# Nanobody design against a bacterial four helix bundle protein

Target, a bacterial four helix bundle protein: MPGRKYGDFRDLEVWQQCREIRREIWQLAKTFPNTEKFRLSDQMIRSSRSATDCIAEGYGRYHYQENIQFCRHARGSLFELMNQVDTVLDCGYTNEQYSNKLIDKIQNAIRTLNGYIRYLQNQKESAKQKNSKT

Starting nanobody, numbered sequentially along the chain: EVQLVESGGGLVQAGGSLRLFCAASGFTVSDYNIAWLRQAPGKRREWVALIRTDGSTSYADSVKDRFTISRDNAKNTVSLQMNSLKPEDTAIYFCARQNNFQLKLWGQGTQVTVSS

This is the structural model for those sequences.
Amino acid sequence: MPGRKYGDFRDLEVWQQCREIRREIWQLAKTFPNTEKFRLSDQMIRSSRSATDCIAEGYGRYHYQENIQFCRHARGSLFELMNQVDTVLDCGYTNEQYSNKLIDKIQNAIRTLNGYIRYLQNQKESAKQKNSKT
Amino acid sequence: EVQLVESGGGLVQAGGSLRLFCAASGFTVSDYNIAWLRQAPGKRREWVALIRTDGSTSYADSVKDRFTISRDNAKNTVSLQMNSLKPEDTAIYFCARQNNFQLKLWGQGTQVTVSS
């Protein structure tokens, strides 16, 4: 059956984690009052999409350093999203138990992303040593 | 040769249980993170469960508290206990080995069909 293994960014654990967060944020943002449609709802949807977009774009870059920089941008978007979840709680749109579980998922994605960044940094260093002549 | 082979799939009624097995050859399962994933016809692949080298586990929200991933180091297998099955759990289930933060080695899959 074709399509089980993609062979691209979709096979990355961190992309899978961020995709699930993106899906959950979409459902959560729909529950906010209409006054948030172009405010908190819009902001959270954009932050959660940016995380997956940045991971995918970094994966498509030729140089390890470019991929690392996009992964750092994805990490920034995840921290922004975590702050927005805190705002959702302050506004009373959710309860503390739900917000804590969602924050835990975001923190897990950040931990996986940090590991992936370290892996890319090691690959960059190994490639430099391989190409060194003098 | 390095392989993963899934088994234990079948037809089961809603509310029933099923246990899937992932047998590894050519490598030691405890040295790698091992995942279960699934794909229903016309749907996108989704992760189901992950067991890490340190024994910690993660689950998708849709299966949490119903599915349990475990590892048997003596038999060099990973298993997925699936309880309280729903028609939405109908899919081909795959085990996969993670290399360097990415799923690389895949089994051929085993079909699970949950009838109403």
């Amino acid at each position: 059956m074709p399509g089980r293994k993609y062979g691209d960014f979709r096979d990355l654990e961190v992309w899978q984690q961020c995709r699930e967060i993106r899906r959950e944020i979409w459902q959560l943002a729909k529950t906010f009052p209409n006054t948030e449609k172009f405010r908190l709802s819009d902001q959270m949807i954009r932050s959660s999409r940016s995380a997956t977009d940045c991971i995918a774009e970094g994966y498509g870059r030729y140089h390890y350093q470019e991929n690392i920089q996009f992964c750092r941008h994805a990490r920034g978007s995840l921290f922004e999203l975590m702050n927005q979840v805190d705002t959702v709680l302050d506004c009373g749109y959710t309860n503390e138990q739900y917000s804590n579980k969602l924050i835990d998922k975001i923190q897990n994605a950040i931990r996986t992303l940090n590991g992936y960044i370290r892996y890319l940094q090691n690959q960059k260093e190994s490639a430099k040593q391989k190409n060194s002549k003098t | 040769e390095v392989q993963l082979v899934e088994s234990g799939g079948g037809l089961v009624q809603a509310g029933g249980s099923l246990r899937l097995f992932c047998a590894a050859s050519g490598f030691t399962v405890s040295d790698y993170n091992i995942a279960w994933l699934r794909q229903a016809p016309g749907k996108r692949r989704e992760w189901v469960a992950l067991i890490r080298t340190d024994g910690s586990t993660s689950y998708a929200d849709s299966v949490k508290d119903r599915f349990t991933i475990s590892r048997d180091n003596a038999k060099n297998t990973v298993s997925l206990q699936m309880n309280s099955l729903k028609p939405e759990d109908t899919a081909i289930y795959f085990c996969a080995r993670q290399n360097n933060f990415q799923l690389k080695l895949w089994g051929q899959g085993t079909q699970v069909t949950v009838s109403s």

All structures and effects on binding described here were computed, and none was measured.

Mutant 1. N99T/F101H/Q102L changed CDR3 of the starting binder, the first parent. N99 had no steady contact. F101 lay against target G115, Y116 and Y119 and made a backbone hydrogen bond with target E13. Q102 touched target D11 and L12 and hydrogen-bonded to target Y59 and the D8 backbone. Predicted affinity decreased sharply, and the model could not place the binder reliably. Histidine is more polar than phenylalanine and leucine's side chain cannot hydrogen-bond, so either replacement could have been responsible.

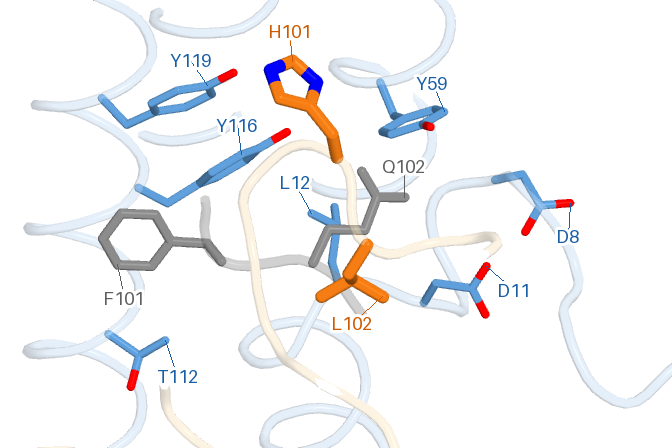
F101H/Q102L laid onto the parent's pose near target D8, Y59, Y116 and Y119, with old side chains gray, new ones orange and target residues blue. These views use one predicted model apiece and draw its polar contacts as dashes; a bond that most other predictions lack is treated as absent in the text.

Mutant 2. R52L/F101T/L103P replaced a CDR2 arginine that grazed target E13, the phenylalanine beside target Y116 and Y119, and a CDR3 leucine whose backbone bonded to that of target D11. The mutant came out far behind in the prediction, with no dependable pose. Threonine offers much less surface than a phenyl ring. Proline lacks a backbone NH and restricts the chain's shape, so it may also have disturbed the pairing with D11.

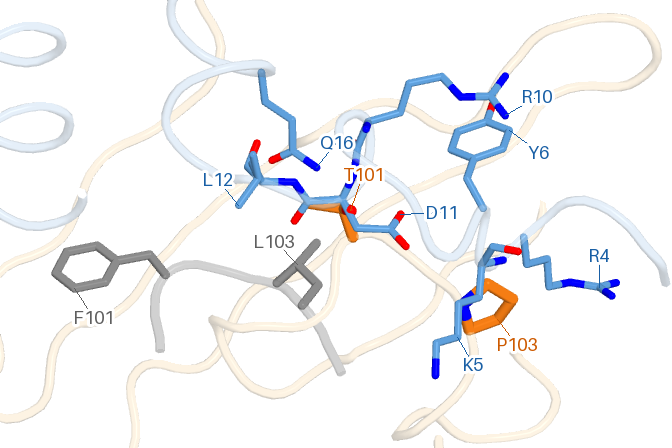
F101T/L103P overlaid on the parent's pose, with target R10, D11 and L12.

Mutant 3. In L50V/N100H/F101L, the outgoing CDR2 residue L50 had only brushed target E13, while N100 and F101 both rested on target Y119. There was a large decrease in predicted affinity, and the binder's position became uncertain. Leucine kept position 101 hydrophobic, which hinted that the flat ring mattered too, although the other replacements could have contributed.

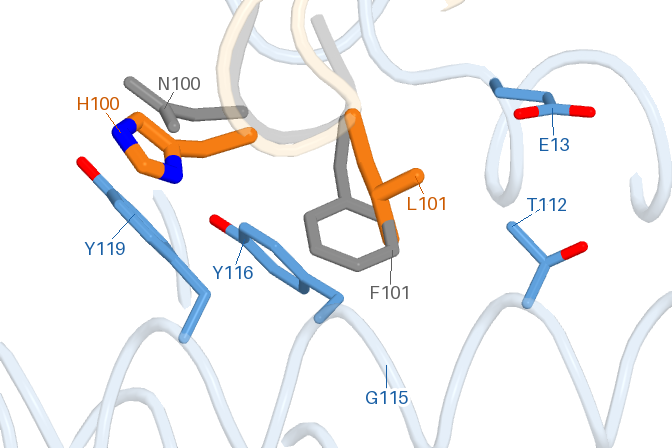
F101L/N100H with target E13, G115, Y116 and Y119.

Mutant 4. L50P/F101S/L103I altered the binder's light contact with target E13, its ring against target G115, Y116 and Y119, and the residue paired by backbone with target D11. The prediction put it well behind the parent and gave no trustworthy arrangement. Serine probably left the ring's site largely empty, and proline may have strained the strand leading into CDR2.

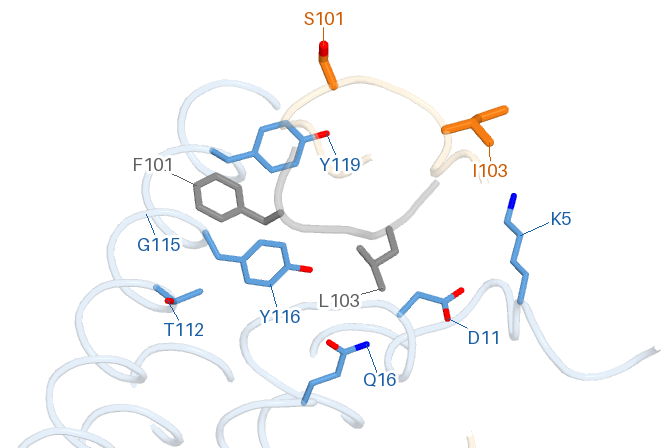
F101S/L103I placed on the parent's pose, with target D11, Y116 and Y119.

Mutant 5. L50F/R52Y/N100D replaced the CDR2 residues that skimmed target E13 and the CDR3 asparagine resting on target Y119. Predicted affinity increased, and this mutant became the parent, with all three replacements carried forward. F50 now packed against E13, Y52 hydrogen-bonded to it, and D100 stayed on Y119. Binder Q98 stopped packing against E13 but kept its hydrogen bond. Closer engagement of the glutamate plausibly explained the gain, since a tyrosine hydroxyl suits a carboxylate, but no replacement was tested alone.

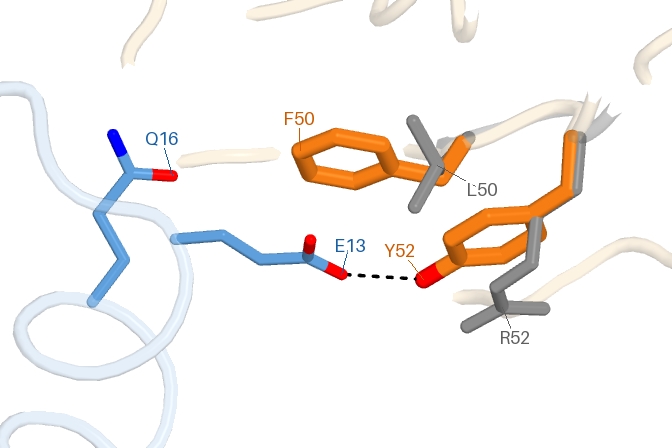
R52Y/L50F beside target E13 and Q16.

Mutant 6. F50H/Q98A/D100N changed the ring packed against target E13 and the CDR3 glutamine hydrogen-bonded to it, and restored asparagine opposite target Y119. The mutant came out ahead in the prediction and became the parent, retaining Y52 from mutant 5. H50 hydrogen-bonded to E13, A98 packed against it, and N100 rested on Y119.

Unchanged binder residues adjusted as well. N33 in CDR1 gained packing and a hydrogen bond with E13, and framework R45 gained a backbone hydrogen bond to target Y6, while Y52 lost its bond to E13. The small alanine may have made room for the glutamate to meet H50 and N33, though the credit could not be divided among the replacements.

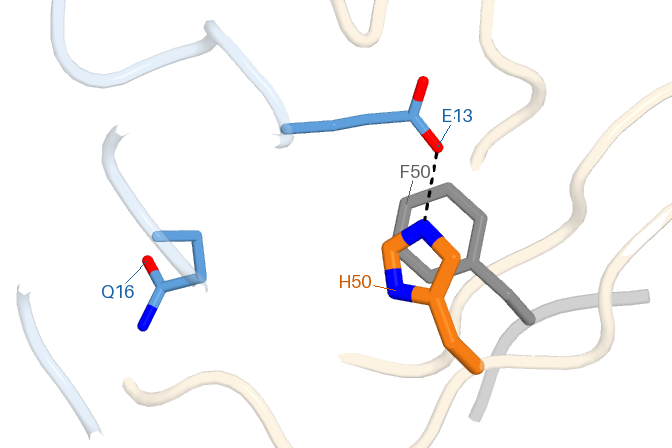
F50H beside target E13 and Q16.

Mutant 7. Y52H/F101M/Q102R acted on a tyrosine that now only grazed target Q17, the ring on target G115, Y116 and Y119, and the glutamine touching target D11 and L12. In this parent, Q102 still bonded to the target D8 backbone but no longer to target Y59. Predicted affinity decreased steeply, and no reliable pose emerged. Flexible methionine may have been a poor substitute for a rigid ring, and arginine may have fitted badly despite the acidic target residues nearby.

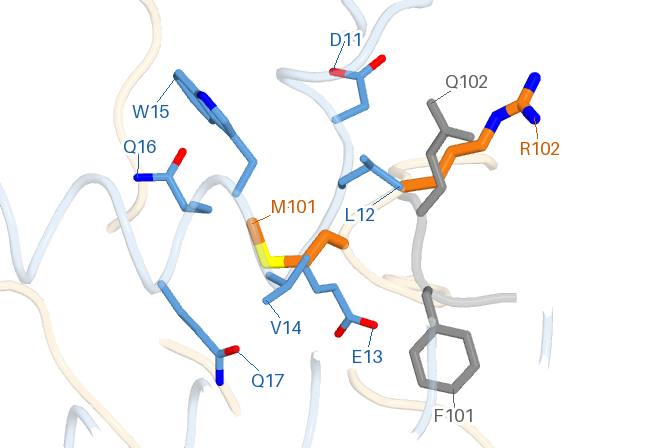
F101M/Q102R superimposed on the parent's pose, with target D11, L12 and E13.

Mutant 8. A98H/N100Y/Q102L replaced the binder residues lying against target E13, Y119 and D11/L12, respectively. It fell far behind in the prediction, and its placement was unresolved. F101 was intact, so that ring alone was not enough. Loss of the glutamine's bond to the target D8 backbone was one possible cause, and added bulk at binder positions 98 and 100 was another.

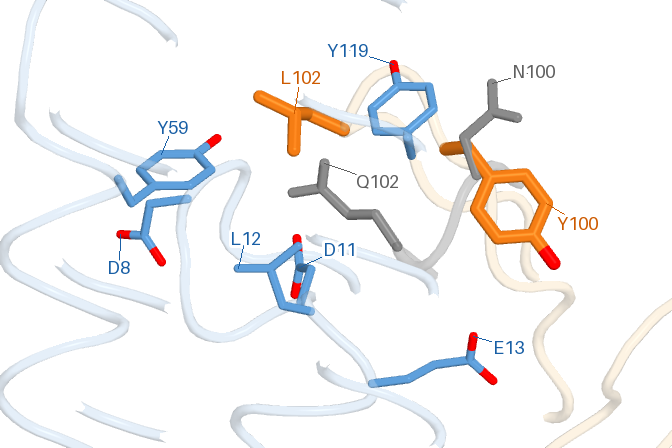
Q102L/N100Y laid onto the parent's pose, with target D8, D11, L12 and Y119.

Mutant 9. A98Q/N99G/Q102L restored the original glutamine where alanine touched target E13, removed a side chain with no steady contact, and replaced the amide bonded to the target D8 backbone. The decrease in predicted affinity was large, with no settled binding position. Earlier parents had accommodated Q98, so suspicion fell on Q102L, shared with mutants 1 and 8. Glycine could also have loosened the loop.

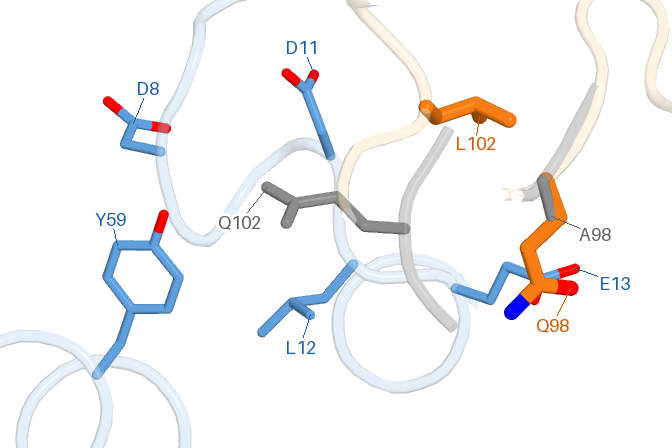
A98Q/Q102L set on the parent's pose, with target D8, D11, L12 and E13.

Mutant 10. N100V/F101W/Q102V changed consecutive CDR3 residues that together touched target D8, D11, L12, E13, G115, Y116 and Y119. This mutant trailed the parent by a wide margin in the prediction and could not be positioned with confidence. Tryptophan preserved aromatic character but may have been too large, while valine at 102 could not reproduce the amide's hydrogen bond.

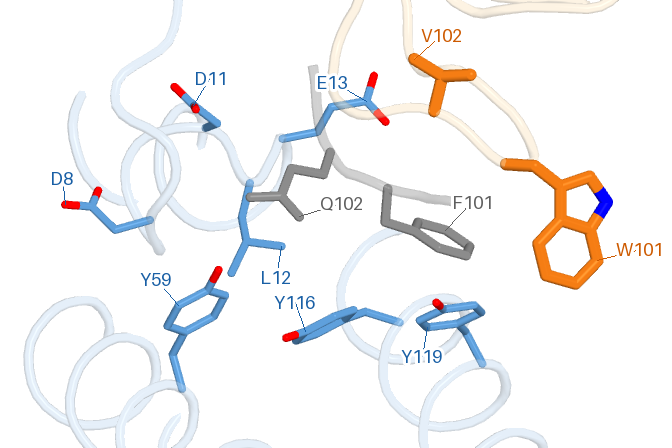
F101W/Q102V overlaid on the parent's pose, with target D8, L12, Y116 and Y119.

Mutant 11. A98K/N100Y/F101L replaced the alanine against target E13 and both binder residues on target Y119. Predicted affinity decreased greatly, leaving no credible pose. Lysine might have paired with E13, but any such benefit did not rescue the combination. As in mutant 3, leucine may have matched the phenylalanine's site poorly, and a ring at the neighboring position did not compensate.

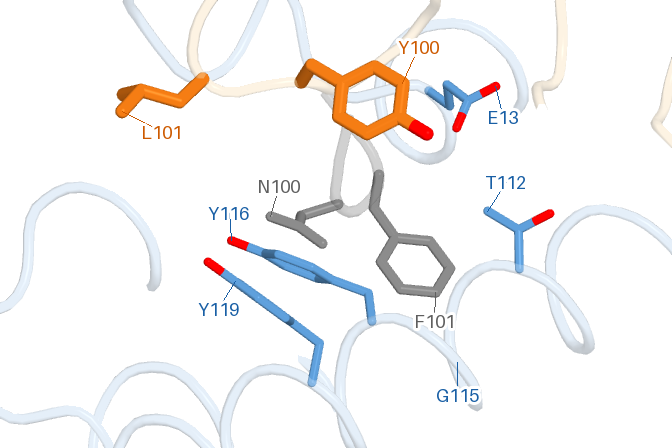
F101L/N100Y placed on the parent's pose, with target G115, Y116 and Y119.

Mutant 12. N33R/Q102K/K104Y replaced the CDR1 asparagine bonded to target E13, the glutamine bonded to the target D8 backbone, and a CDR3 lysine in slight contact with target K5. In the prediction it came out far behind, and the model found no convincing placement. Positive charge near the target's acidic residues was evidently not sufficient. The longer side chains at 33 and 102 may have missed the hydrogen-bond geometry of the amides.

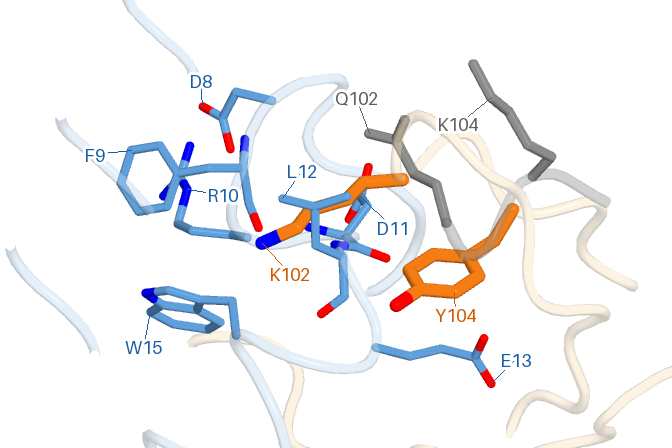
Q102K/K104Y superimposed on the parent's pose, with target D8, R10, D11 and L12.

Mutant 13. N100D/F101L/L103F changed the binder residues resting on target Y119 and the leucine paired by backbone with target D11. A large decrease in predicted affinity followed, and the pose was undetermined. D100 had been accommodated in mutant 5, making the lost ring at 101 or the extra bulk at 103 the likelier cause.

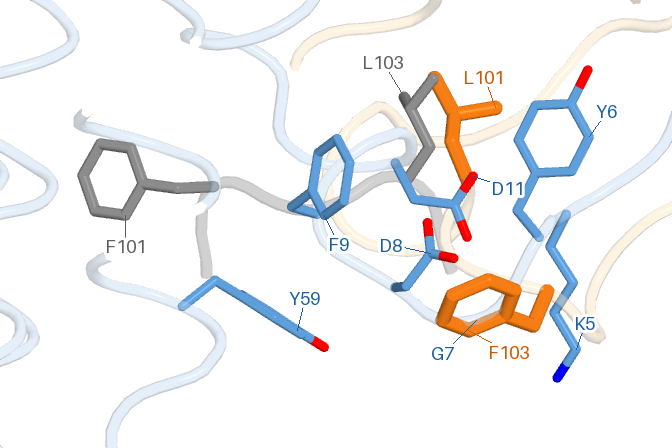
F101L/L103F laid onto the parent's pose, with target K5, Y6, D8 and D11.

Mutant 14. A98E/F101Y/K104D altered the binder's contact with target E13, its ring on target G115, Y116 and Y119, and its glancing contact with target K5. The prediction placed it far behind, without a dependable complex. Tyrosine adds only a hydroxyl to phenylalanine, but the site may have had no room for it. Repulsion between binder E98 and target E13 was also plausible.

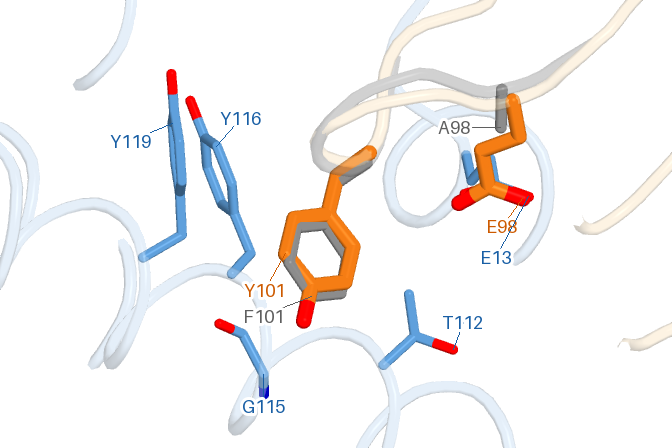
F101Y/A98E set on the parent's pose, with target E13, G115, Y116 and Y119.

Mutant 15. Y52F/N100G/F101Y removed the hydroxyl from the residue grazing target Q17, removed the asparagine side chain on target Y119, and added a hydroxyl to the adjacent ring. Predicted affinity decreased markedly, and the binder had no well-defined position. F101Y had now fared badly without an acidic replacement alongside it, strengthening the case for a close fit at 101. Glycine's flexibility remained an alternative explanation.

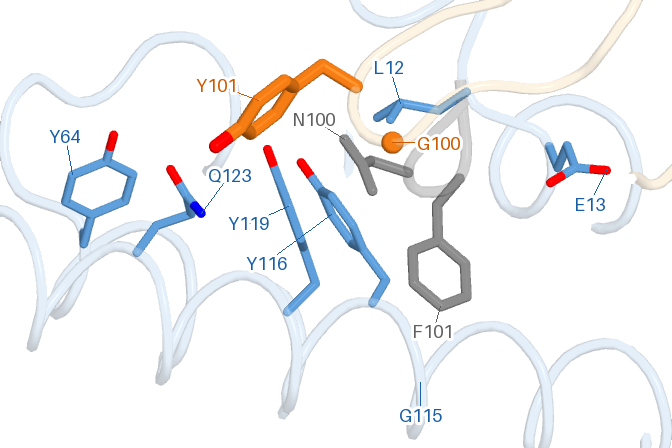
F101Y/N100G overlaid on the parent's pose, with target G115, Y116, Y119 and Q123.

Mutant 16. Y52A/F101Q/L103F replaced the tyrosine near target Q17, the phenylalanine against target G115, Y116 and Y119, and the leucine backbone-bonded to target D11. It came out a long way behind in the prediction, with its placement in doubt. A polar amide probably suited the aromatic patch poorly, though L103F, also present in mutant 13, could have shared the blame.

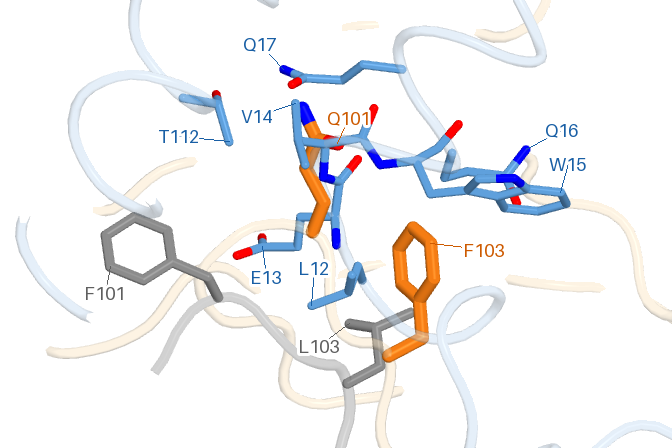
F101Q/L103F placed on the parent's pose, with target L12, E13 and T112.

Mutant 17. N33L/Y52R/F101L replaced the asparagine bonded to target E13, returned the residue near target Q17 to arginine, and exchanged the ring on target Y116 and Y119 for leucine. Predicted affinity again decreased sharply, and no pose could be trusted. Leucine at 33 could not donate a side-chain hydrogen bond to E13, and F101L may have added a packing defect.

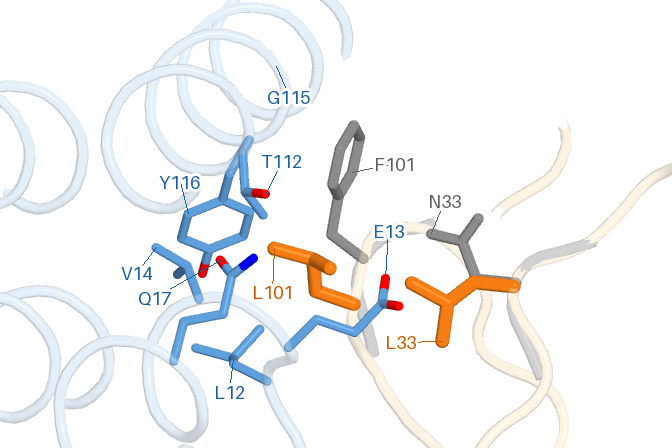
F101L/N33L laid onto the parent's pose, with target E13, G115 and Y116.

The best design overall was mutant 6, which differed from the start by L50H/R52Y/Q98A. It came out ahead of the start in the prediction, and its interface was modelled with confidence.

Final sequence: EVQLVESGGGLVQAGGSLRLFCAASGFTVSDYNIAWLRQAPGKRREWVAHIYTDGSTSYADSVKDRFTISRDNAKNTVSLQMNSLKPEDTAIYFCARANNFQLKLWGQGTQVTVSS

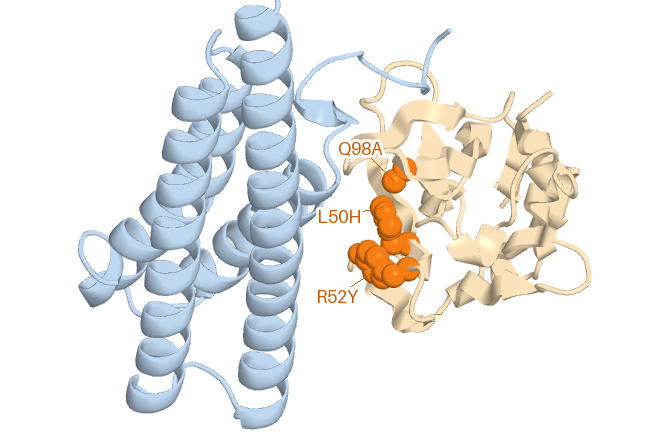
The whole final complex, with the target pale blue, the binder pale orange and the side chains that differ from the start as orange spheres.

The predictions favored keeping phenylalanine at binder position 101, against target G115, Y116 and Y119, and glutamine at 102, against target D11 and L12 and bonded to the D8 backbone. Every mutant that replaced either came out far behind in the prediction, although each carried other replacements too. These residues sat in a stretch held by backbone hydrogen bonds from binder F101 to target E13 and from binder L103 to target D11.

The predicted gains came with changes around target E13. The favored arrangement offered it compact hydrogen-bond donors, binder N33 and H50, with a small A98 alongside. Binder position 100 accommodated asparagine or aspartate against target Y119. Y52 ended with only a marginal contact, so its own value was uncertain.

The binder framework, never varied, supplied much of the remaining interface. R45 formed a salt bridge with target D11, as did D61 with target K105. W47 lay against target Q16 and E20, while Q39, F94, W106 and G107 met the target's N-terminal loop from P2 to K5. Like charges stayed close between binder R44 and target R19, binder D61 and target E24, and binder K64 and target K101; relieving them went untested.

Overall, the predictions favored preserving the CDR3 backbone pairing and refining the polar contacts around target E13. They disfavored combinations that replaced binder F101, even with another aromatic residue, or that exchanged binder Q102 for a hydrophobic or positively charged side chain.